Mutating a nanobody against a STAS/SEC14 domain-containing protein

The site on this STAS/SEC14 domain-containing protein from Pontibacter korlensis poses a mixed chemical problem. Its helices present nonpolar side chains next to charged ones, and its loops carry carboxylates and backbone polar groups. A binder has to cover the nonpolar surface without stripping water from polar groups that then find no partner.

Target sequence: MLPSETTLSYHLDLARRTIFSGWRSQTESEAYRGGMLQVADLISKNHIEYWLYNASKFTAPDLSDQAWTLEVLGPLLAETELKKIAVLVPEDVFLQAVAEGVRSKAENIFYGKIIMENFLDQQSAEDWLLSGS

Starting nanobody sequence: QVQLQESGGGLVQAGGSLRLSCTYSGQTSGIIYLGWFRQAPGKERETVATIEVAGGTPQYADAVKGRFTISRDNAKDTVYLEMNSLKPEDTAVYYCASLTRVDRGSSTINWGQGTQVTVSS

Here is the predicted structure of the unmutated complex.
């Protein structure tokens, strides 16, 4: 049993080319990176265009994991068919500010190929994510 | 645990300037982010500016870009907010906060007590 498999939860809706993912519990660095690579692989192999990422119960990853996400995961995602990422963020205003900083930096990696938006509630995220599908 | 203490608030005329200071102490080695937040009466607390301890580009709310500057003096364990071209809508209690890594990869947020800034028209 891999550590990332015990903490990552996901659901594929292939008819809508959508993946829903989140974390069962707070995740250490290795499990975080492993889980994110698993999601990227699922996105590529299943021709996923829409990703709803539930980070609402996740405390901010440390700075090295944030850098890894932008510098390693970001370019991997840019090579897929992914079009939109909706992120459910925590209600805490500081964690929302951290998430917005990551979203802003991701713009430099995606160059409009993938659009990323942050949301406080699931219904708004789903409505936005699937409105152009 | 991190303790934070703001100072420098007060009454200022529109168009004026003010510098807020926040000293942090306690178990500060795990701090990842420092930030300034504000809360006007009847409104929710909102982000003003954040800074990464490891030296990233500061982030600012749109309403304060070009007018406010966040900076840090590591030798004094102090984070600052320079506020220029102040407007009545900047009136709020300003809070300093830290985002700190704790055991097992989790983080916690510590808040200061707040300092009142009042901008008169």

All structures and binding effects described here are computed rather than measured. Residues are numbered sequentially along each chain, not by an antibody scheme. Each design adds mutations to the running best, initially the starting nanobody, and is compared with it.

The first design carries L99Y in CDR3, where the leucine rests against target F94 and L95. When placed in the running best, L99Y unfavorably shifts predicted binding. The tyrosine keeps those neighbors and hydrogen bonds to the backbone of target A60, but binder Y33 and E52 lose contact with target L63. The larger ring may gain its hydrogen bond at the expense of packing elsewhere.

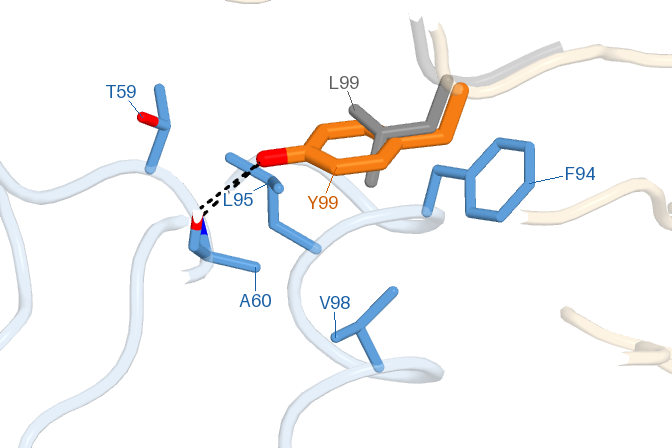
L99Y near target A60, F94 and L95, with the old side chain in gray, the new one in orange and target residues in blue. Here and below, any dashes link polar atoms that lie close in one sampled model; the text follows the consensus of the predictions, so the two can differ.

G35F+I109V replaces a CDR1 glycine that grazes target F94 and a CDR3 isoleucine that contacts target D92 and F94. If this pair is engineered into the binder, the target is expected to find it a much looser partner. No reliable pose emerges. A phenyl ring may not fit where glycine stood, though the two mutations cannot be separated.

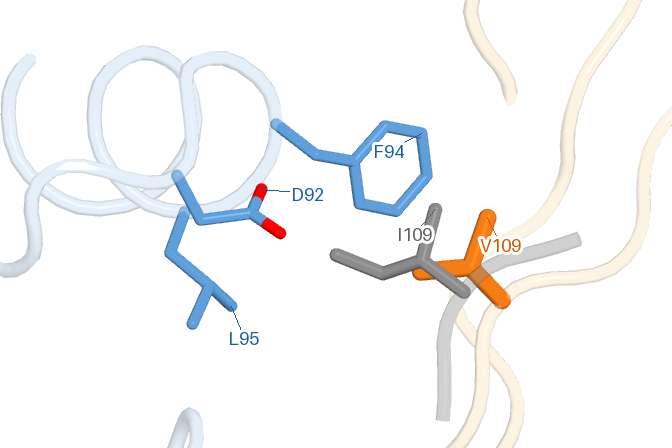
I109V with target D92, F94 and L95.

T57F+T108E changes threonines in CDR2 and CDR3, neither in consistent contact with the target. Relative to the running best, the pair makes the predicted interaction stronger, and both mutations are carried forward. Binder F57 lies against target K105, while E108 finds no lasting partner. An aromatic ring covering the lysine's methylene groups is a plausible source of the gain, but neither mutation is tested alone.

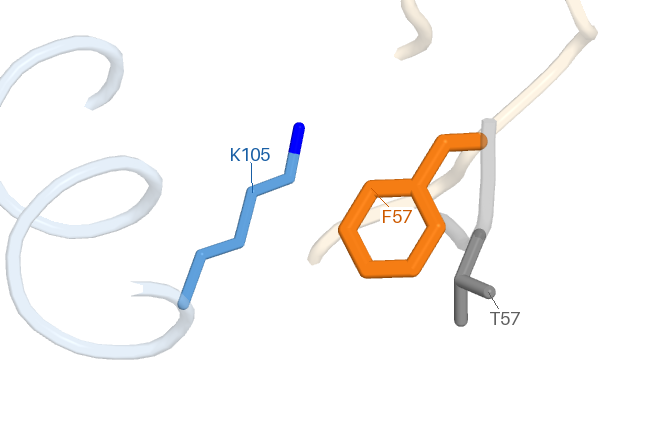
T57F with target K105.

Y33F+S106E alters a CDR1 tyrosine that contacts target L63, F94 and V98 and hydrogen bonds to Q66, along with a CDR3 serine at the fringe of target Q26 and T59. The computed binding verdict is strongly unfavorable, and the binder's placement becomes uncertain. The pair removes a hydroxyl from the tyrosine and adds negative charge near an acidic target loop, but this design cannot show which matters.

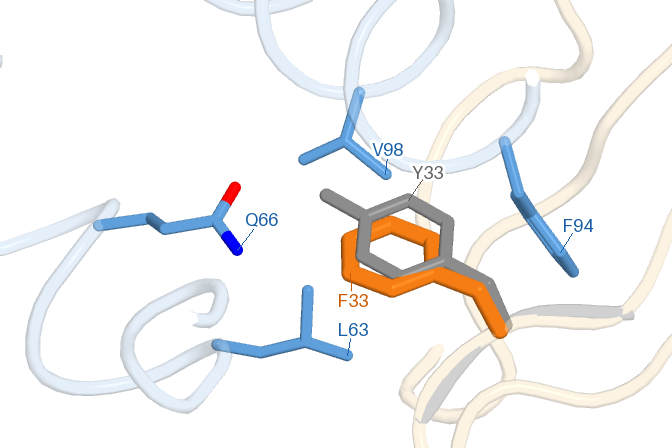
Y33F, overlaid on the earlier pose, with target L63, Q66, F94 and V98.

V53W+S106Y replaces the same serine and a CDR2 valine with no regular target contact. Placed in the running best, these mutations shift modelled binding unfavorably. The binder adopts another pose, in which Y106 meets target Q66, A67, L70 and K105 and hydrogen bonds to E71, while W53 remains unengaged. These contacts belong to a different arrangement and apparently do not make up for the one abandoned.

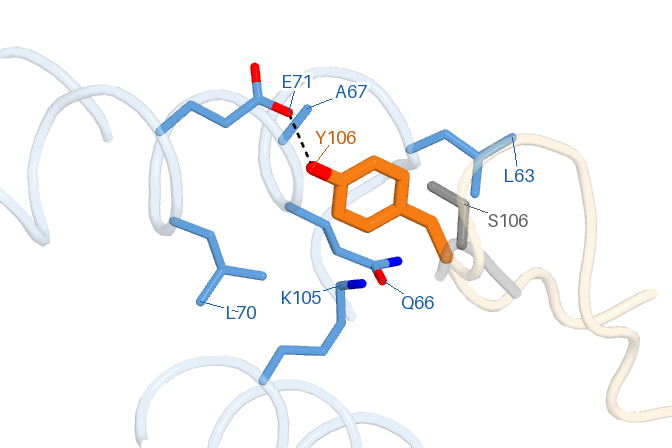
S106Y with target Q66, A67, L70, E71 and K105, the old binder overlaid on the new pose.

In I32Y+Y33D+T50L, the CDR1 isoleucine touches target L63, the tyrosine spans target L63, Q66, F94 and V98, and the CDR2 threonine touches target F94. With all three engineered in, the target is predicted to find the binder a far looser partner. The pose moves: Y32 still meets target L63 and L50 reaches F94 and A97, but D33 retains only F94. A short carboxylate is probably a poor substitute for a ring on this nonpolar patch, although the other mutations may contribute.

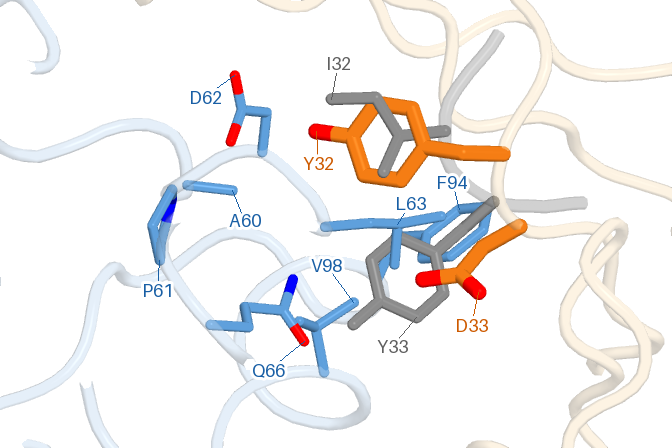
I32Y and Y33D with target P61, L63, Q66, F94 and V98.

Y33L+T50V revisits that tyrosine and threonine, both of which lie on target F94. Relative to the running best, the pair makes the computed interaction much weaker, with no dependable pose. Both replacements are nonpolar, so hydrophobicity alone seems insufficient here. Leucine may lack the ring's reach and flat face, though its effect is not separated from that of T50V.

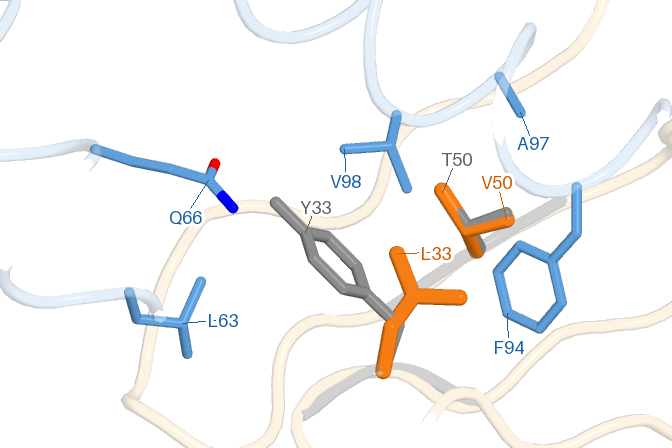
Y33L and T50V, overlaid on the earlier pose, with target L63, Q66, F94, A97 and V98.

G105K replaces a CDR3 glycine whose backbone hydrogen bonds to target T59. For this mutation the predicted verdict is strongly favorable, and it joins the running best. Binder K105 lies against target E28, binder S107 now hydrogen bonds to the backbone of target T59, and binder I32 and L99 gain contact with target P61. Binder Q59 loses a hydrogen bond to the backbone of target A97. No salt bridge is modelled for the lysine, but its positive charge plausibly suits this acidic region and helps reseat the loop.

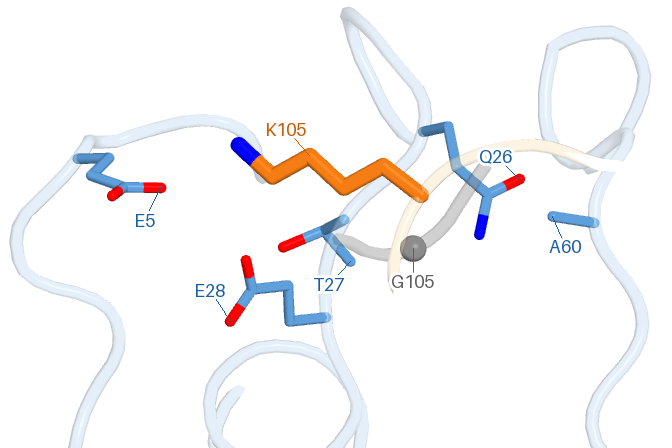
G105K with target Q26, T27, E28 and A60.

L34T+G35L+K105M changes two CDR1 residues that only brush target F94, plus the binder lysine beside target E28. In the running best, this combination shifts predicted binding very unfavorably and yields no trustworthy pose. Methionine keeps much of lysine's length without its charge, and position 35 again gains bulk. Either could be responsible, as could L34T.

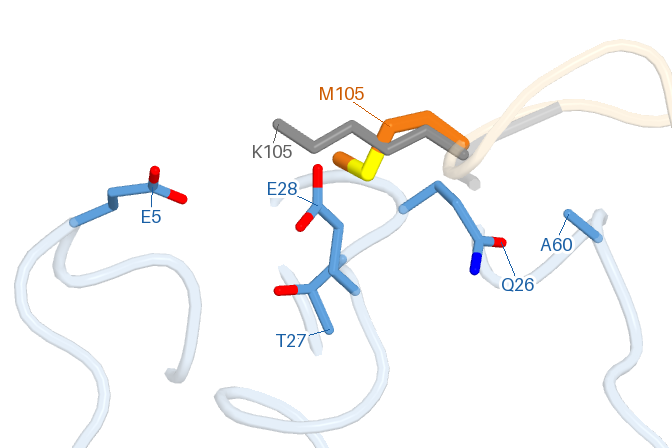
K105M, overlaid on the earlier pose, with target Q26, T27, E28 and A60.

L99Y+I109V pairs two earlier mutations. The leucine now contacts target P61 and F94, and the isoleucine contacts target F94. If both are engineered in, the target is expected to find a much looser partner. Y99 again hydrogen bonds to the backbone of target A60, and V109 stays on target F94. However, binder S107 loses its hold on target T59 and A60, and binder I32 moves from target P61 to D62 and L63. As before, the tyrosine seems to displace neighboring contacts, and the smaller valine may add to the cost.

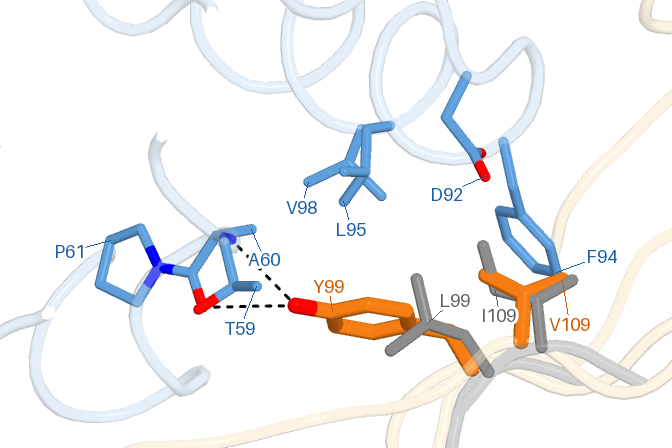
L99Y and I109V with target T59, A60, P61, D92, F94 and L95.

I32P+G35N+S106T alters the isoleucine on target P61, the glycine near target F94 and the serine now skimming target A60. Against the running best, these make the modelled interaction much weaker, and no convincing pose is found. Proline could distort CDR1, and asparagine could crowd position 35, but there are no contacts to decide the cause.

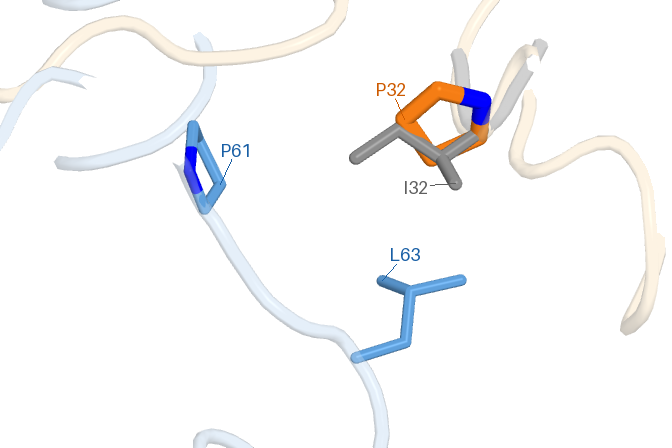
I32P, overlaid on the earlier pose, with target P61 and L63.

Y33F+Q59L removes the tyrosine hydroxyl that bonds to target Q66 and replaces a CDR2 glutamine that touches target G101 and hydrogen bonds to its backbone. Here the computed verdict is about neutral, and the running best is retained. F33 keeps target L63, F94 and V98, while L59 covers target A97, E100 and G101. Contact with target L63 is gained by binder I32 and lost by E52. The ring at position 33 thus appears more important than its hydroxyl, unless Q59L offsets a loss. This also casts suspicion on S106E in the earlier Y33F design.

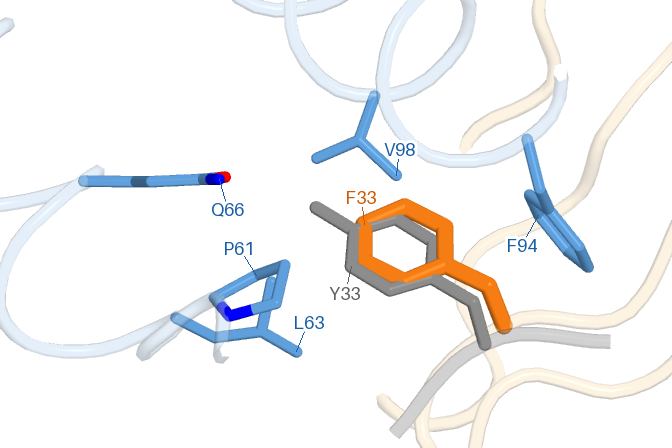
Y33F with target P61, L63, Q66, F94 and V98.

K105Y replaces the binder lysine that lies against target E28. Placed in the running best, it shifts predicted binding very unfavorably. The binder takes a different pose, with its Y105 against target S104 and K105. This single mutation suggests that a neutral ring cannot do the lysine's job beside the acidic loop.

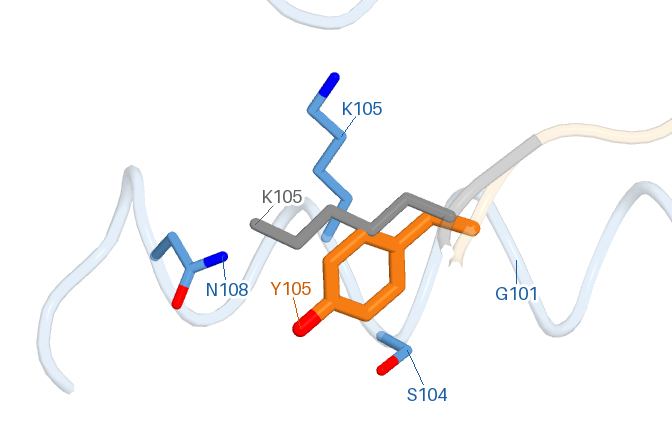
K105Y with target G101, S104, K105 and N108, the old binder overlaid on the new pose.

P58T+Q59L+L99I changes a CDR2 proline without consistent target contact, the glutamine on target G101 and the leucine on target P61 and F94. With these engineered in, the target is predicted to find the binder a tighter partner, and all three are carried forward. T58 stays unengaged, L59 covers target A97, E100 and G101, and I99 keeps the leucine's contacts. Binder I32 gains target L63, F57 gains target G101, and R101 hydrogen bonds to the backbone of target A60. Small adjustments in shape may seat the loops better, but no single mutation can take the credit.

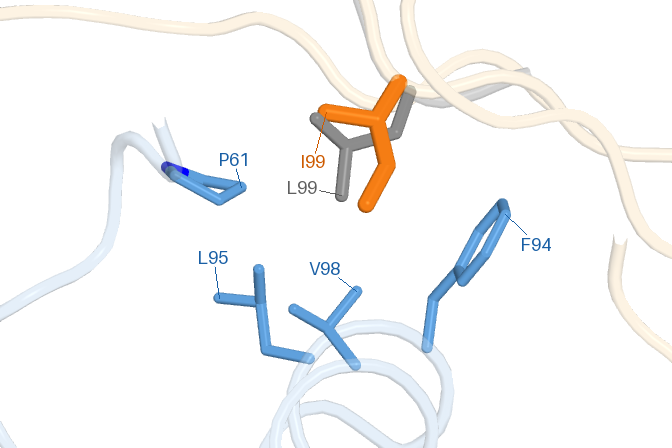
L99I with target P61, F94, L95 and V98.

L59R replaces the binder leucine lying across target A97, E100 and G101. Relative to the running best, it makes the predicted interaction much weaker. The arginine keeps target G101 and hydrogen bonds to S104, but forms no salt bridge with E100. Binder I32, F57 and K105 lose target L63, G101 and E28, respectively. A long, charged side chain seems to fit this helix face less well than leucine or glutamine.

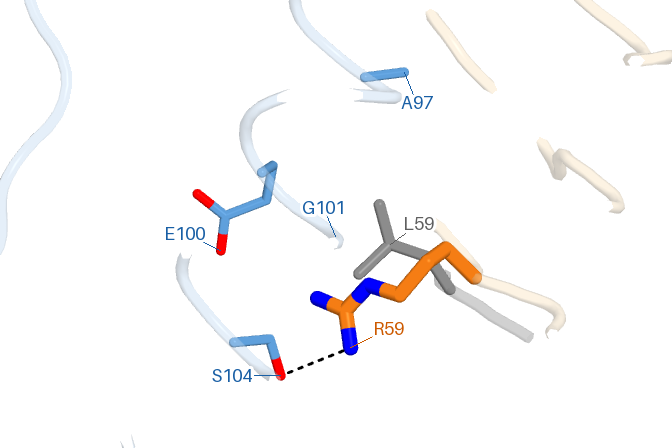
L59R with target A97, E100, G101 and S104.

The best design overall carries T57F+P58T+Q59L+L99I+G105K+T108E. Its interface is modelled with confidence, and its predicted binding is far better than that of the starting nanobody.

Final nanobody sequence: QVQLQESGGGLVQAGGSLRLSCTYSGQTSGIIYLGWFRQAPGKERETVATIEVAGGFTLYADAVKGRFTISRDNAKDTVYLEMNSLKPEDTAVYYCASITRVDRKSSEINWGQGTQVTVSS

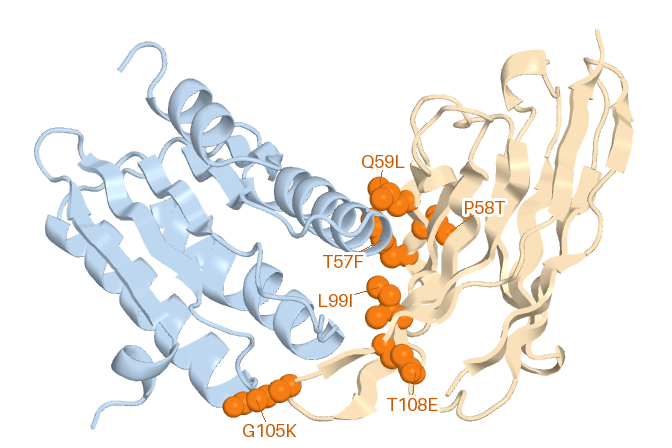
The final complex, with the target in pale blue, the binder in pale orange and side chains that differ from the start as orange spheres.

The predictions favor close nonpolar packing around target F94 and its neighbors P61, L63, V93, L95 and V98. The binder supplies an aromatic ring at position 33, aliphatic side chains at 32, 99 and 109, and support from T50, A97 and framework F37 and W111. Along the target helix from A97 to K105, the favored binder has leucine at 59 and phenylalanine at 57, both introduced alongside other mutations, while E52 forms a salt bridge with target K105. At the target's acidic loops, the predictions favor positive charge: binder R101 pairs with D62, R104 pairs with E28, and K105 lies against E28.

The clearest substitutions to avoid in the binder are tyrosine at 99 or 105 and arginine at 59. Designs that replace G35 or S106, or remove the ring at 33, also fare worse in the predictions, though always in combination with other mutations. Throughout, a new hydrogen bond appears to be a poor bargain when it disturbs the surrounding packing.